# Side-chain swaps in a minibinder against a head-tail adaptor protein

The target, a head-tail adaptor protein from an Alphaproteobacteria bacterium: MIGRMTERIQIAARLRTPDAGGGAVLSWTVIATVWAQIEVLSSGESSGDEGRQHIARYRLTVRRRSDIAAGQSAVWRGRRLYLRGLEDAGPQQPFVVITADDGDPL

The starting design, an 84-residue minibinder: MTLEEFIIELFRALMAAARKVMSREPYLKFFNEMADVMDAVEAEAKTPEQVKEGMRKGLEAYREKYKNMEQYRKGAEAALRVLS

In silico complex, binder last:
Amino acid sequence: MIGRMTERIQIAARLRTPDAGGGAVLSWTVIATVWAQIEVLSSGESSGDEGRQHIARYRLTVRRRSDIAAGQSAVWRGRRLYLRGLEDAGPQQPFVVITADDGDPL
Amino acid sequence: MTLEEFIIELFRALMAAARKVMSREPYLKFFNEMADVMDAVEAEAKTPEQVKEGMRKGLEAYREKYKNMEQYRKGAEAALRVLS
């Protein structure tokens, strides 16, 4: 049985802020704190040597909101999960399903 | 234990109880509606007892609203047993 966890998580969006040097600083800005069901899907494919982190993949289910998108992140247990895509369960459903993982930021 | 920690642990327990008697889709609908209830309770409650009472009232309302839908009613009943 794949475990399903009830968690309080923070959703964050990328923020681009101009800096004094003519470039920009990229940072994460929390846009919401939400309840989520978190389901471990399976280990992602990656190099398996000891010097590399194993990529874990998750399904997050949160109530329906219009401000969640791929490219955002979720902070959970002090870790950052990157939102890769949204799977709408249907226009009548009160929730959205998100695929996320702890791999590379982009 | 802080009030925030109590809220998280209580909500986990309520959801775990309901999940045991609900299939995936009814459970996810129940979860999301109860998450809205807990957010509203959290905005008002100052004590663990007030959190429990707010959630009890929300679960009772849910049970009545869905009294003719077996899995939804049973899910709310299972969660209510955690509070009793």
């Amino acid at each position: 049985m794949i475990g399903r966890m009830t968690e309080r998580i923070q959703i964050a969006a990328r923020l681009r802020t101009p800096d004094a040097g003519g470039g920009a600083v990229l940072s994460w800005t929390v846009i919401a704190t939400v309840w989520a069901q978190i389901e471990v899907l399976s280990s992602g494919e990656s190099s398996g040597d000891e010097g590399r982190q194993h990529i874990a993949r998750y399904r997050l289910t949160v109530r329906r909101r219009s401000d969640i998108a791929a490219g955002q992140s979720a902070v959970w247990r002090g870790r950052r999960l990157y939102l890769r895509g949204l799977e709408d369960a249907g226009p009548q459903q009160p929730f959205v399903v998100i695929t996320a993982d702890d791999g590379d930021p982009l | 234990m802080t009030l925030e920690e109590f809220i998280i642990e209580l909500f986990r327990a309520l959801m775990a109880a309901a999940r045991k008697v609900m299939s995936r889709e009814p459970y996810l609908k129940f979860f999301n509606e109860m998450a809205d209830v807990m957010d509203a309770v959290e905005a008002e409650a100052k004590t663990p007892e007030q959190v429990k009472e707010g959630m009890r009232k929300g679960l009772e309302a849910y049970r009545e609203k869905y009294k003719n839908m077996e899995q939804y009613r049973k899910g709310a009943e299972a969660a209510l047993r955690v509070l009793s």

The site lay mainly on the target's strands, taking in Arg4, Thr6 to Arg8, Trp35 to Gln37, Glu39, Arg59, Thr61 to Arg63 and Phe95, with an adjoining loop from Gln92 to Pro94. The binder met it with helices 1 and 2. All structures and binding outcomes described here were computed, and none was measured. Each variant was made from, and compared with, the best design so far, termed the incumbent.

## Helix 1 and the target's N-terminal stretch

The first swap, R12K, replaced a binder arginine that lay against the target's Thr6, hydrogen-bonded to its backbone and formed a salt bridge with neighbouring Glu7. It was expected to hurt binding severely, and the variant could not be placed reliably. Lysine kept the charge, but probably lacked the reach and the broad guanidinium group needed to engage both partners.

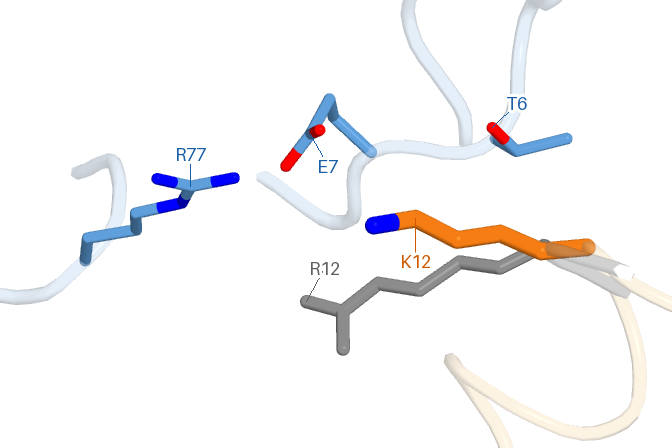
R12K beside the target's Thr6, Glu7 and Arg77, with the old side chain gray, the new one orange and target residues blue. In every panel, a dashed line is a polar contact in that particular model; the description keeps to bonds found in a majority of the models.

One turn along, M15I altered another binder residue resting on the target's Thr6. This too was expected to hurt greatly. The binder shifted, Ile15 only grazed the target's Gly3, and the binder's Phe11 lost Thr6. A shorter, β-branched side chain may have been unable to follow methionine's flexible path to the surface.

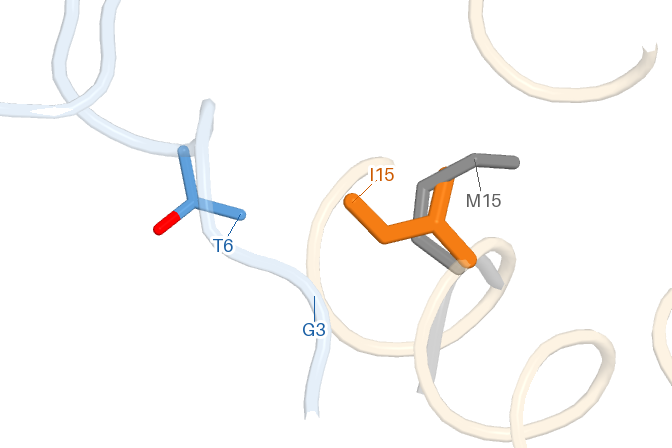
M15I near the target's Gly3 and Thr6, with the old binder laid onto the new pose.

F11W/F31L changed two binder aromatics: Phe11 touched the target's Thr6 and Trp35, while Phe31, on helix 2, covered Trp35, Ala36 and Gln37. The pair was expected to hurt. In a shifted pose, Trp11 retained Trp35 and hydrogen-bonded to the backbone of the target's Met5, while Leu31 touched only Met5. The fit around Trp35 had probably suffered, although the swaps could not be judged separately.

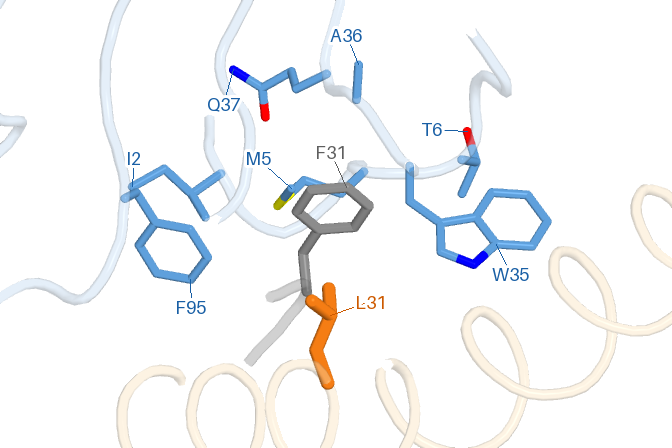
F31L among target residues including Met5, Trp35, Ala36 and Gln37.

## Helix 2 across the strands

In the binder, Tyr27 lay against the target's Arg4 and Gln37, hydrogen-bonding to the latter, and Leu28 sat on Gln37, Thr61 and Phe95. Exchanging both in Y27K/L28F was expected to hurt badly, and no dependable complex emerged. Lysine could have been repelled by Arg4, or phenylalanine could have crowded the space that leucine filled.

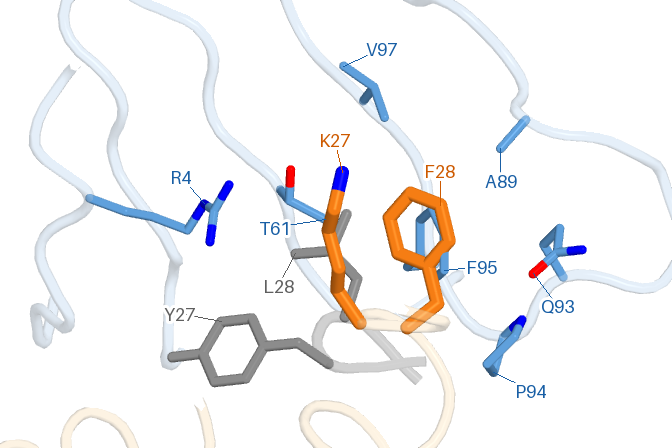
Y27K/L28F laid onto the earlier design's pose, near target residues including Arg4, Thr61 and Phe95.

D39V removed the binder carboxylate that hydrogen-bonded to the target's Trp35. The swap was expected to hurt considerably, leaving the binder's position uncertain. Valine could not accept a hydrogen bond from the indole and was a poorer helix former, either of which might have contributed.

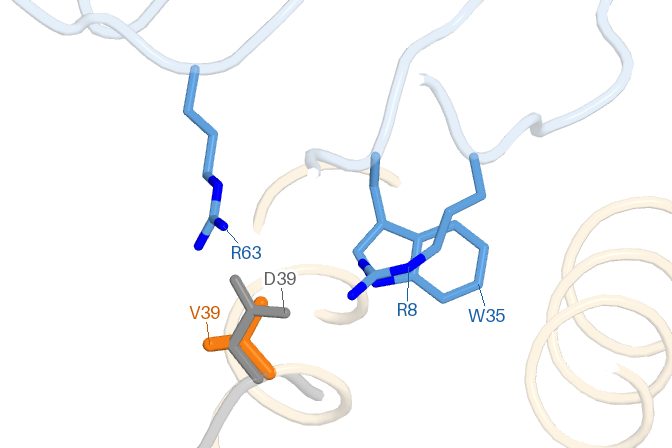
D39V with the target's Arg8, Trp35 and Arg63.

R24K/A35Y involved the binder's Arg24, which paired with the target's Glu39 close to the like charges of Arg4 and Arg59, and Ala35, which sat against the target's Trp35. Together the swaps were expected to hurt a great deal, and no trustworthy pose was found. Since lysine conserved the charge, crowding of Trp35 by tyrosine seemed the likelier cause, though it was not isolated.

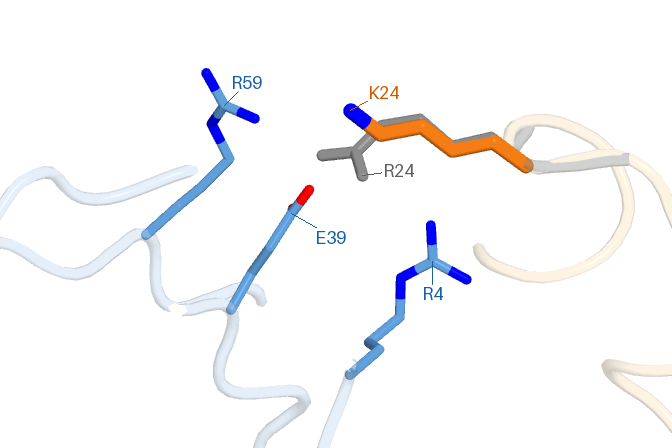
R24K laid onto the earlier design's pose, with the target's Arg4, Glu39 and Arg59.

R24N/E42R changed the binder's side of two salt bridges, from Arg24 to the target's Glu39 and from Glu42 to the target's Arg8. The variant was expected to hurt binding. Asn24 hydrogen-bonded to the target's Arg4, and the binder's Asp39 picked up Arg8, but Arg42 now placed a positive charge beside that same arginine. Repulsion and the loss of the original pairs plausibly outweighed the gains.

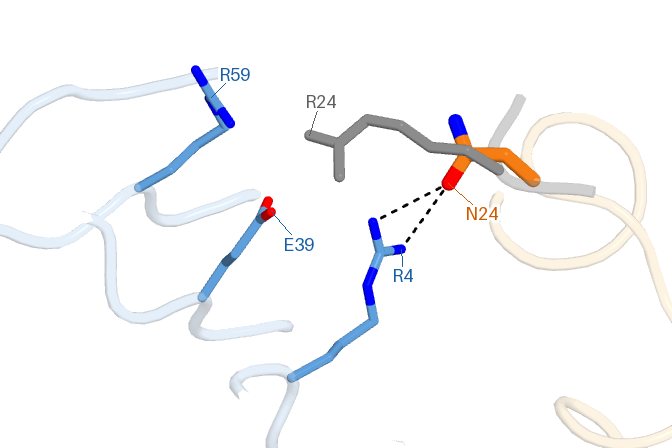
R24N with the target's Arg4, Glu39 and Arg59.

## The Pro94 loop and the Trp35 face

K29Y/T47N combined a swap at the binder's Lys29, which touched the target's Pro94, with one at Thr47, a binder loop residue without steady target contact. It was expected to help, and the variant became the incumbent. Tyr29 lay against both Pro94 and the target's Phe95, whereas Asn47 remained uninvolved. An aromatic ring probably suited these nonpolar rings better than lysine had, but a contribution from T47N could not be excluded.

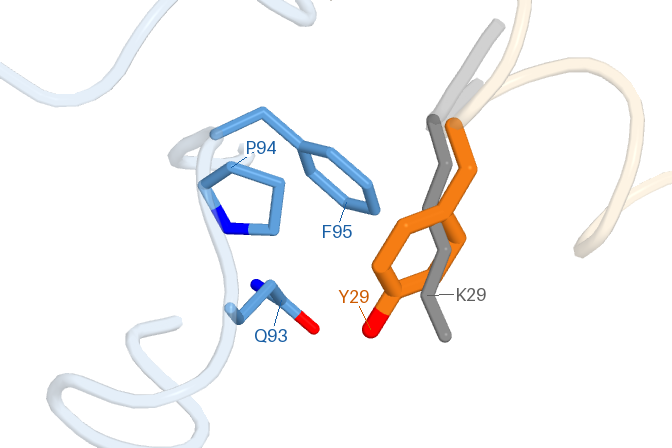
K29Y with the target's Gln93, Pro94 and Phe95.

F31Y added a hydroxyl to the binder ring covering the target's Trp35, Ala36 and Gln37. Small as it was, the addition was expected to hurt severely, and the complex could no longer be modelled with confidence. The hydroxyl may have found neither room nor a hydrogen-bonding partner.

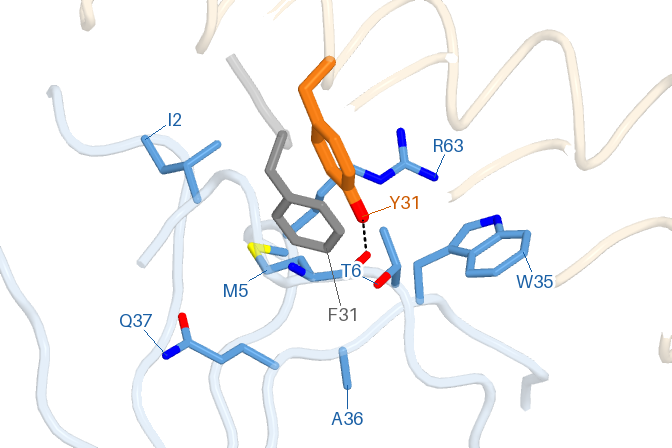
F31Y among target residues including Trp35, Ala36 and Gln37.

F31L/A35L put leucine at two binder positions that flanked the target's Trp35, shrinking one and enlarging the other. This was expected to hurt greatly and yielded no reliable placement. Redistributing nonpolar bulk apparently failed to reproduce the shape offered by a flat ring and a methyl group.

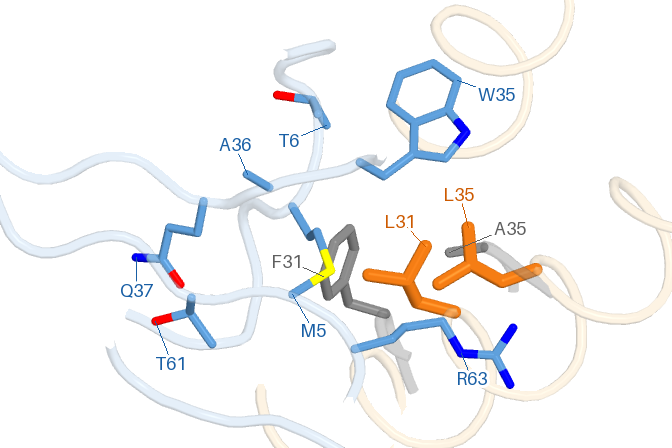
F31L/A35L with target residues including Thr6, Trp35, Ala36 and Gln37.

F11N/E42D shortened the binder's Phe11, which touched the target's Thr6 and Trp35, and Glu42, the partner of the target's Arg8. The combination was expected to hurt markedly. Asn11 reached only Trp35. Asp42 kept the salt bridge and took over the Trp35 hydrogen bond from the binder's Asp39, while the binder's Ala35 lost its contact. With the charge pairing preserved, reduced nonpolar cover was the more plausible explanation.

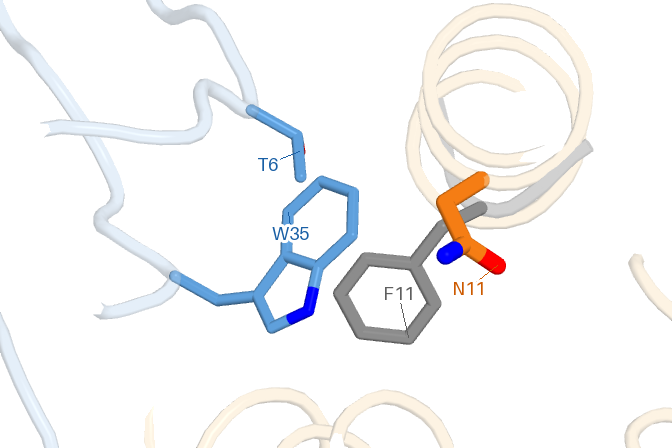
F11N with the target's Thr6 and Trp35.

R19N/F31Q placed amides at the binder's Arg19, which lay along the target's Arg4 and hydrogen-bonded to its backbone, and at Phe31, over the target's Trp35 to Gln37. These swaps were expected to hurt badly, and no convincing pose resulted. Given the earlier variants, loss of the ring was the stronger suspect.

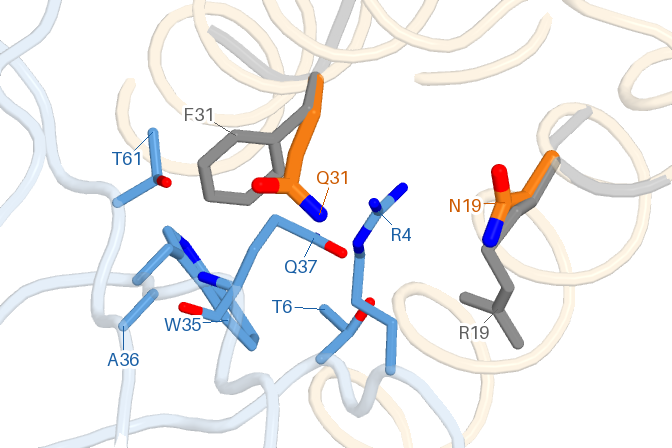
R19N/F31Q laid onto the earlier design's pose, near target residues including Arg4, Trp35 and Gln37.

F31L was then examined alone, again removing the binder's ring from the target's Trp35, Ala36 and Gln37. It was expected to hurt greatly. Leu31 merely brushed the target's Thr6 and Gln37, and the binder's Arg12 and Tyr27 lost their respective hydrogen bonds to those residues, though Tyr27 found Thr6 instead. Hydrophobicity alone seemed insufficient, and the ring probably helped to position its neighbours.

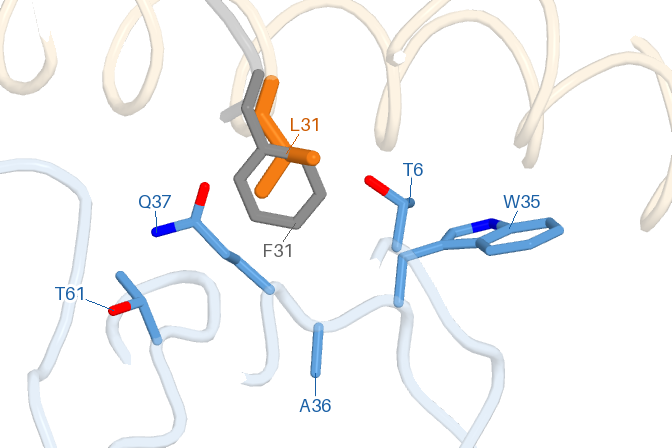
F31L with the target's Thr6, Trp35, Ala36, Gln37 and Thr61.

## Around the target's Arg63, Trp35 and Arg4

N32Q lengthened the binder's Asn32, which in the incumbent touched the target's Pro94. The swap was expected to help and was carried forward. Gln32 hydrogen-bonded to the backbone of the target's Arg63 and lay against Arg63, Pro94 and Phe95. The extra methylene likely let the amide reach the strand while maintaining contact with the loop.

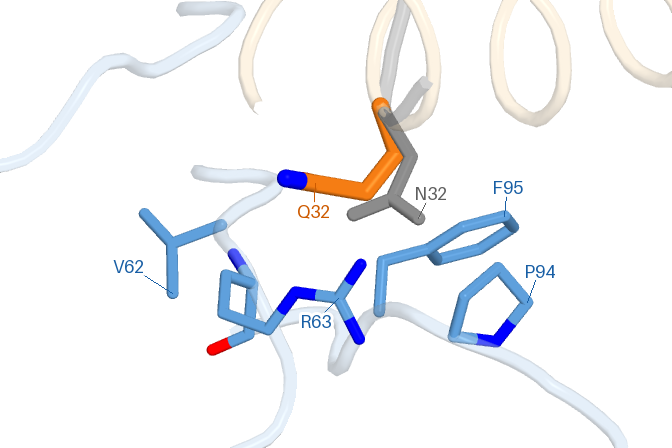
N32Q with the target's Val62, Arg63, Pro94 and Phe95.

R24Y/D36W substituted aromatics for the binder's Arg24 and Asp36, which formed salt bridges with the target's Glu39 and Arg63, respectively. It was expected to make little difference, so the incumbent stood. Tyr24 rested on the target's Arg4 and Trp36 on Arg63. Rings lying against arginines may have compensated for the lost charge pairs, or opposing effects may have cancelled.

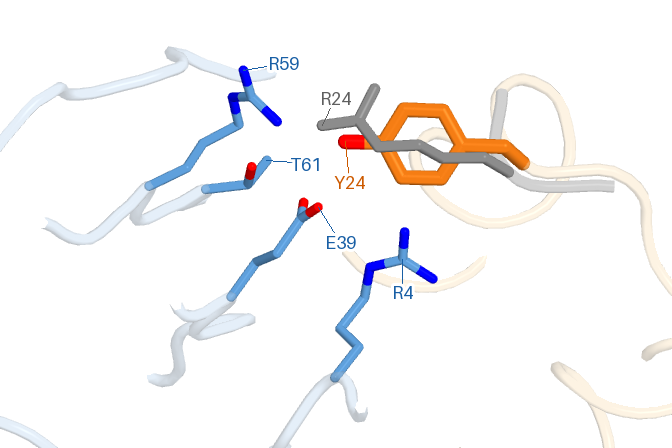
R24Y with the target's Arg4, Glu39, Arg59 and Thr61.

A35W exchanged the binder methyl group beside the target's Trp35 for an indole. This was expected to hurt severely, and the binder could not be positioned with any certainty. Lack of space was the likely reason, consistent with the paired variants carrying tyrosine or leucine here.

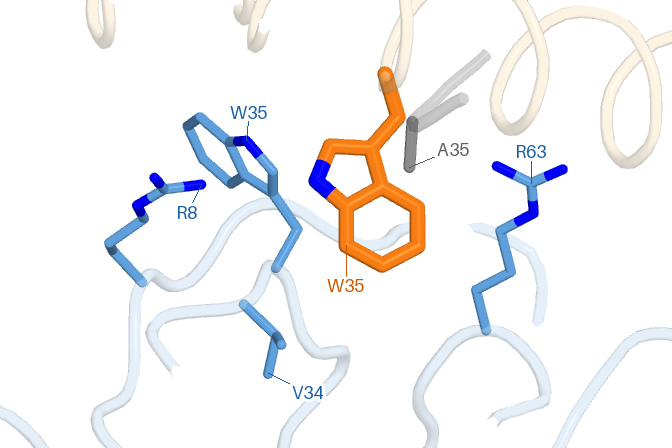
A35W with the target's Arg8, Val34, Trp35 and Arg63.

R19K/Y66K altered the binder's Arg19, then lying against the like-charged Arg4 of the target, and Tyr66, a helix 3 residue with no steady target contact. Binding was expected to stay about the same, and neither swap was retained. Lys19 lay along Arg4 and hydrogen-bonded to its backbone, while Lys66 made no steady contact. Lysine seemed an adequate substitute at this edge.

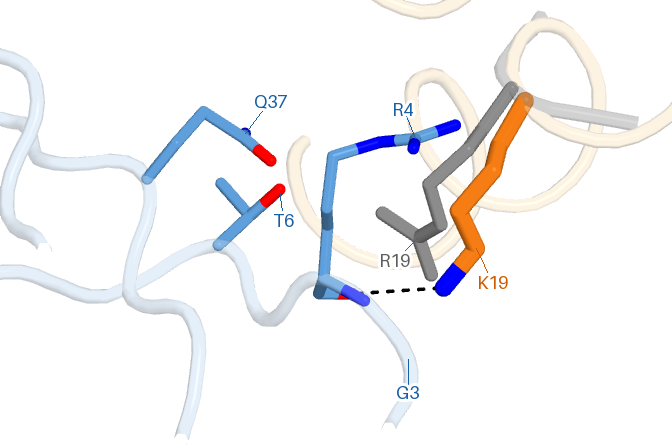
R19K with the target's Gly3, Arg4, Thr6 and Gln37.

F31Q, now by itself, made the binder's contact with the target's Trp35, Ala36 and Gln37 polar. It was expected to hurt heavily and gave no credible pose. A flexible amide presumably could not replace the nonpolar ring, and this swap could have accounted for the R19N/F31Q result.

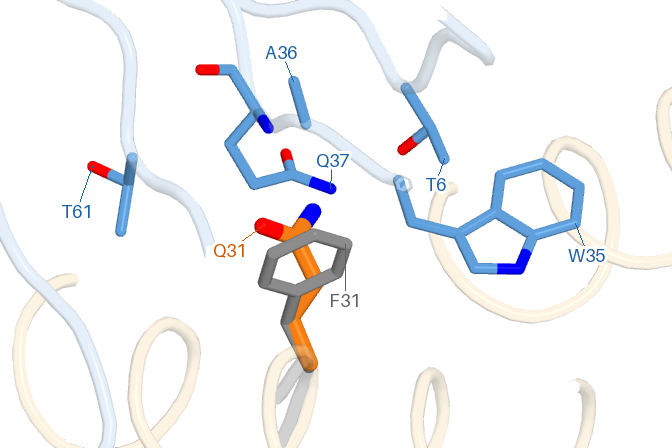
F31Q laid onto the earlier design's pose, near target residues including Trp35, Ala36 and Gln37.

R19A cut back the binder side chain that ran beside the target's Arg4. It was expected neither to help nor to hurt appreciably, and the incumbent was kept. Ala19 touched the target's Met1, and the binder's Tyr27 regained contact with Arg4. The arginine had probably contributed little overall, its contact perhaps offset by charge repulsion.

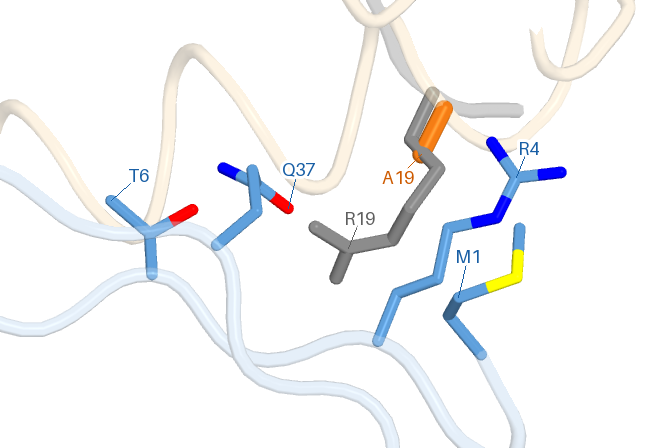
R19A with the target's Met1, Arg4, Thr6 and Gln37.

## The interface as a whole

The best design carried K29Y/T47N/N32Q. Its complex was modelled with confidence, and it was predicted to bind far better than the starting design.

Its sequence: MTLEEFIIELFRALMAAARKVMSREPYLYFFQEMADVMDAVEAEAKNPEQVKEGMRKGLEAYREKYKNMEQYRKGAEAALRVLS

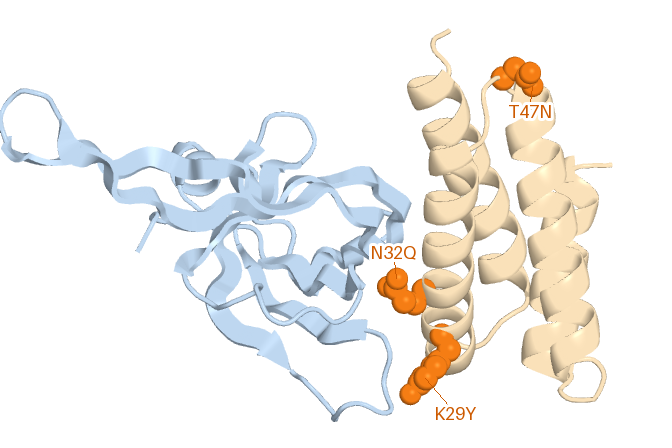
The final complex, with the target pale blue, the binder pale orange and side chains that differ from the start as orange spheres.

The predictions favored a close fit around the target's Trp35. On the binder, this meant phenylalanine at 31, alanine at 35 and a hydrogen-bond acceptor, aspartate, at 39. Leucine, tyrosine and glutamine at 31, tryptophan at 35 and valine at 39 were each strongly disfavored. Against the target's Thr6 and Glu7, binder Arg12 and Met15 were preferred even to the similar lysine and isoleucine. Paired swaps gave less direct support for keeping the binder's Phe11, Tyr27 and Leu28, and for avoiding a positive charge at 42, opposite the target's Arg8.

The predicted gains came near the target's Arg63, Pro94 and Phe95, where binder position 32 favored an amide long enough to reach the backbone and position 29 probably favored an aromatic ring. Binder position 19 accepted alanine, and positions 24 and 36 accepted aromatics together. Overall, the predictions favored extending contact toward the Pro94 loop while avoiding added bulk, or the loss of the phenylalanine rings, around Trp35.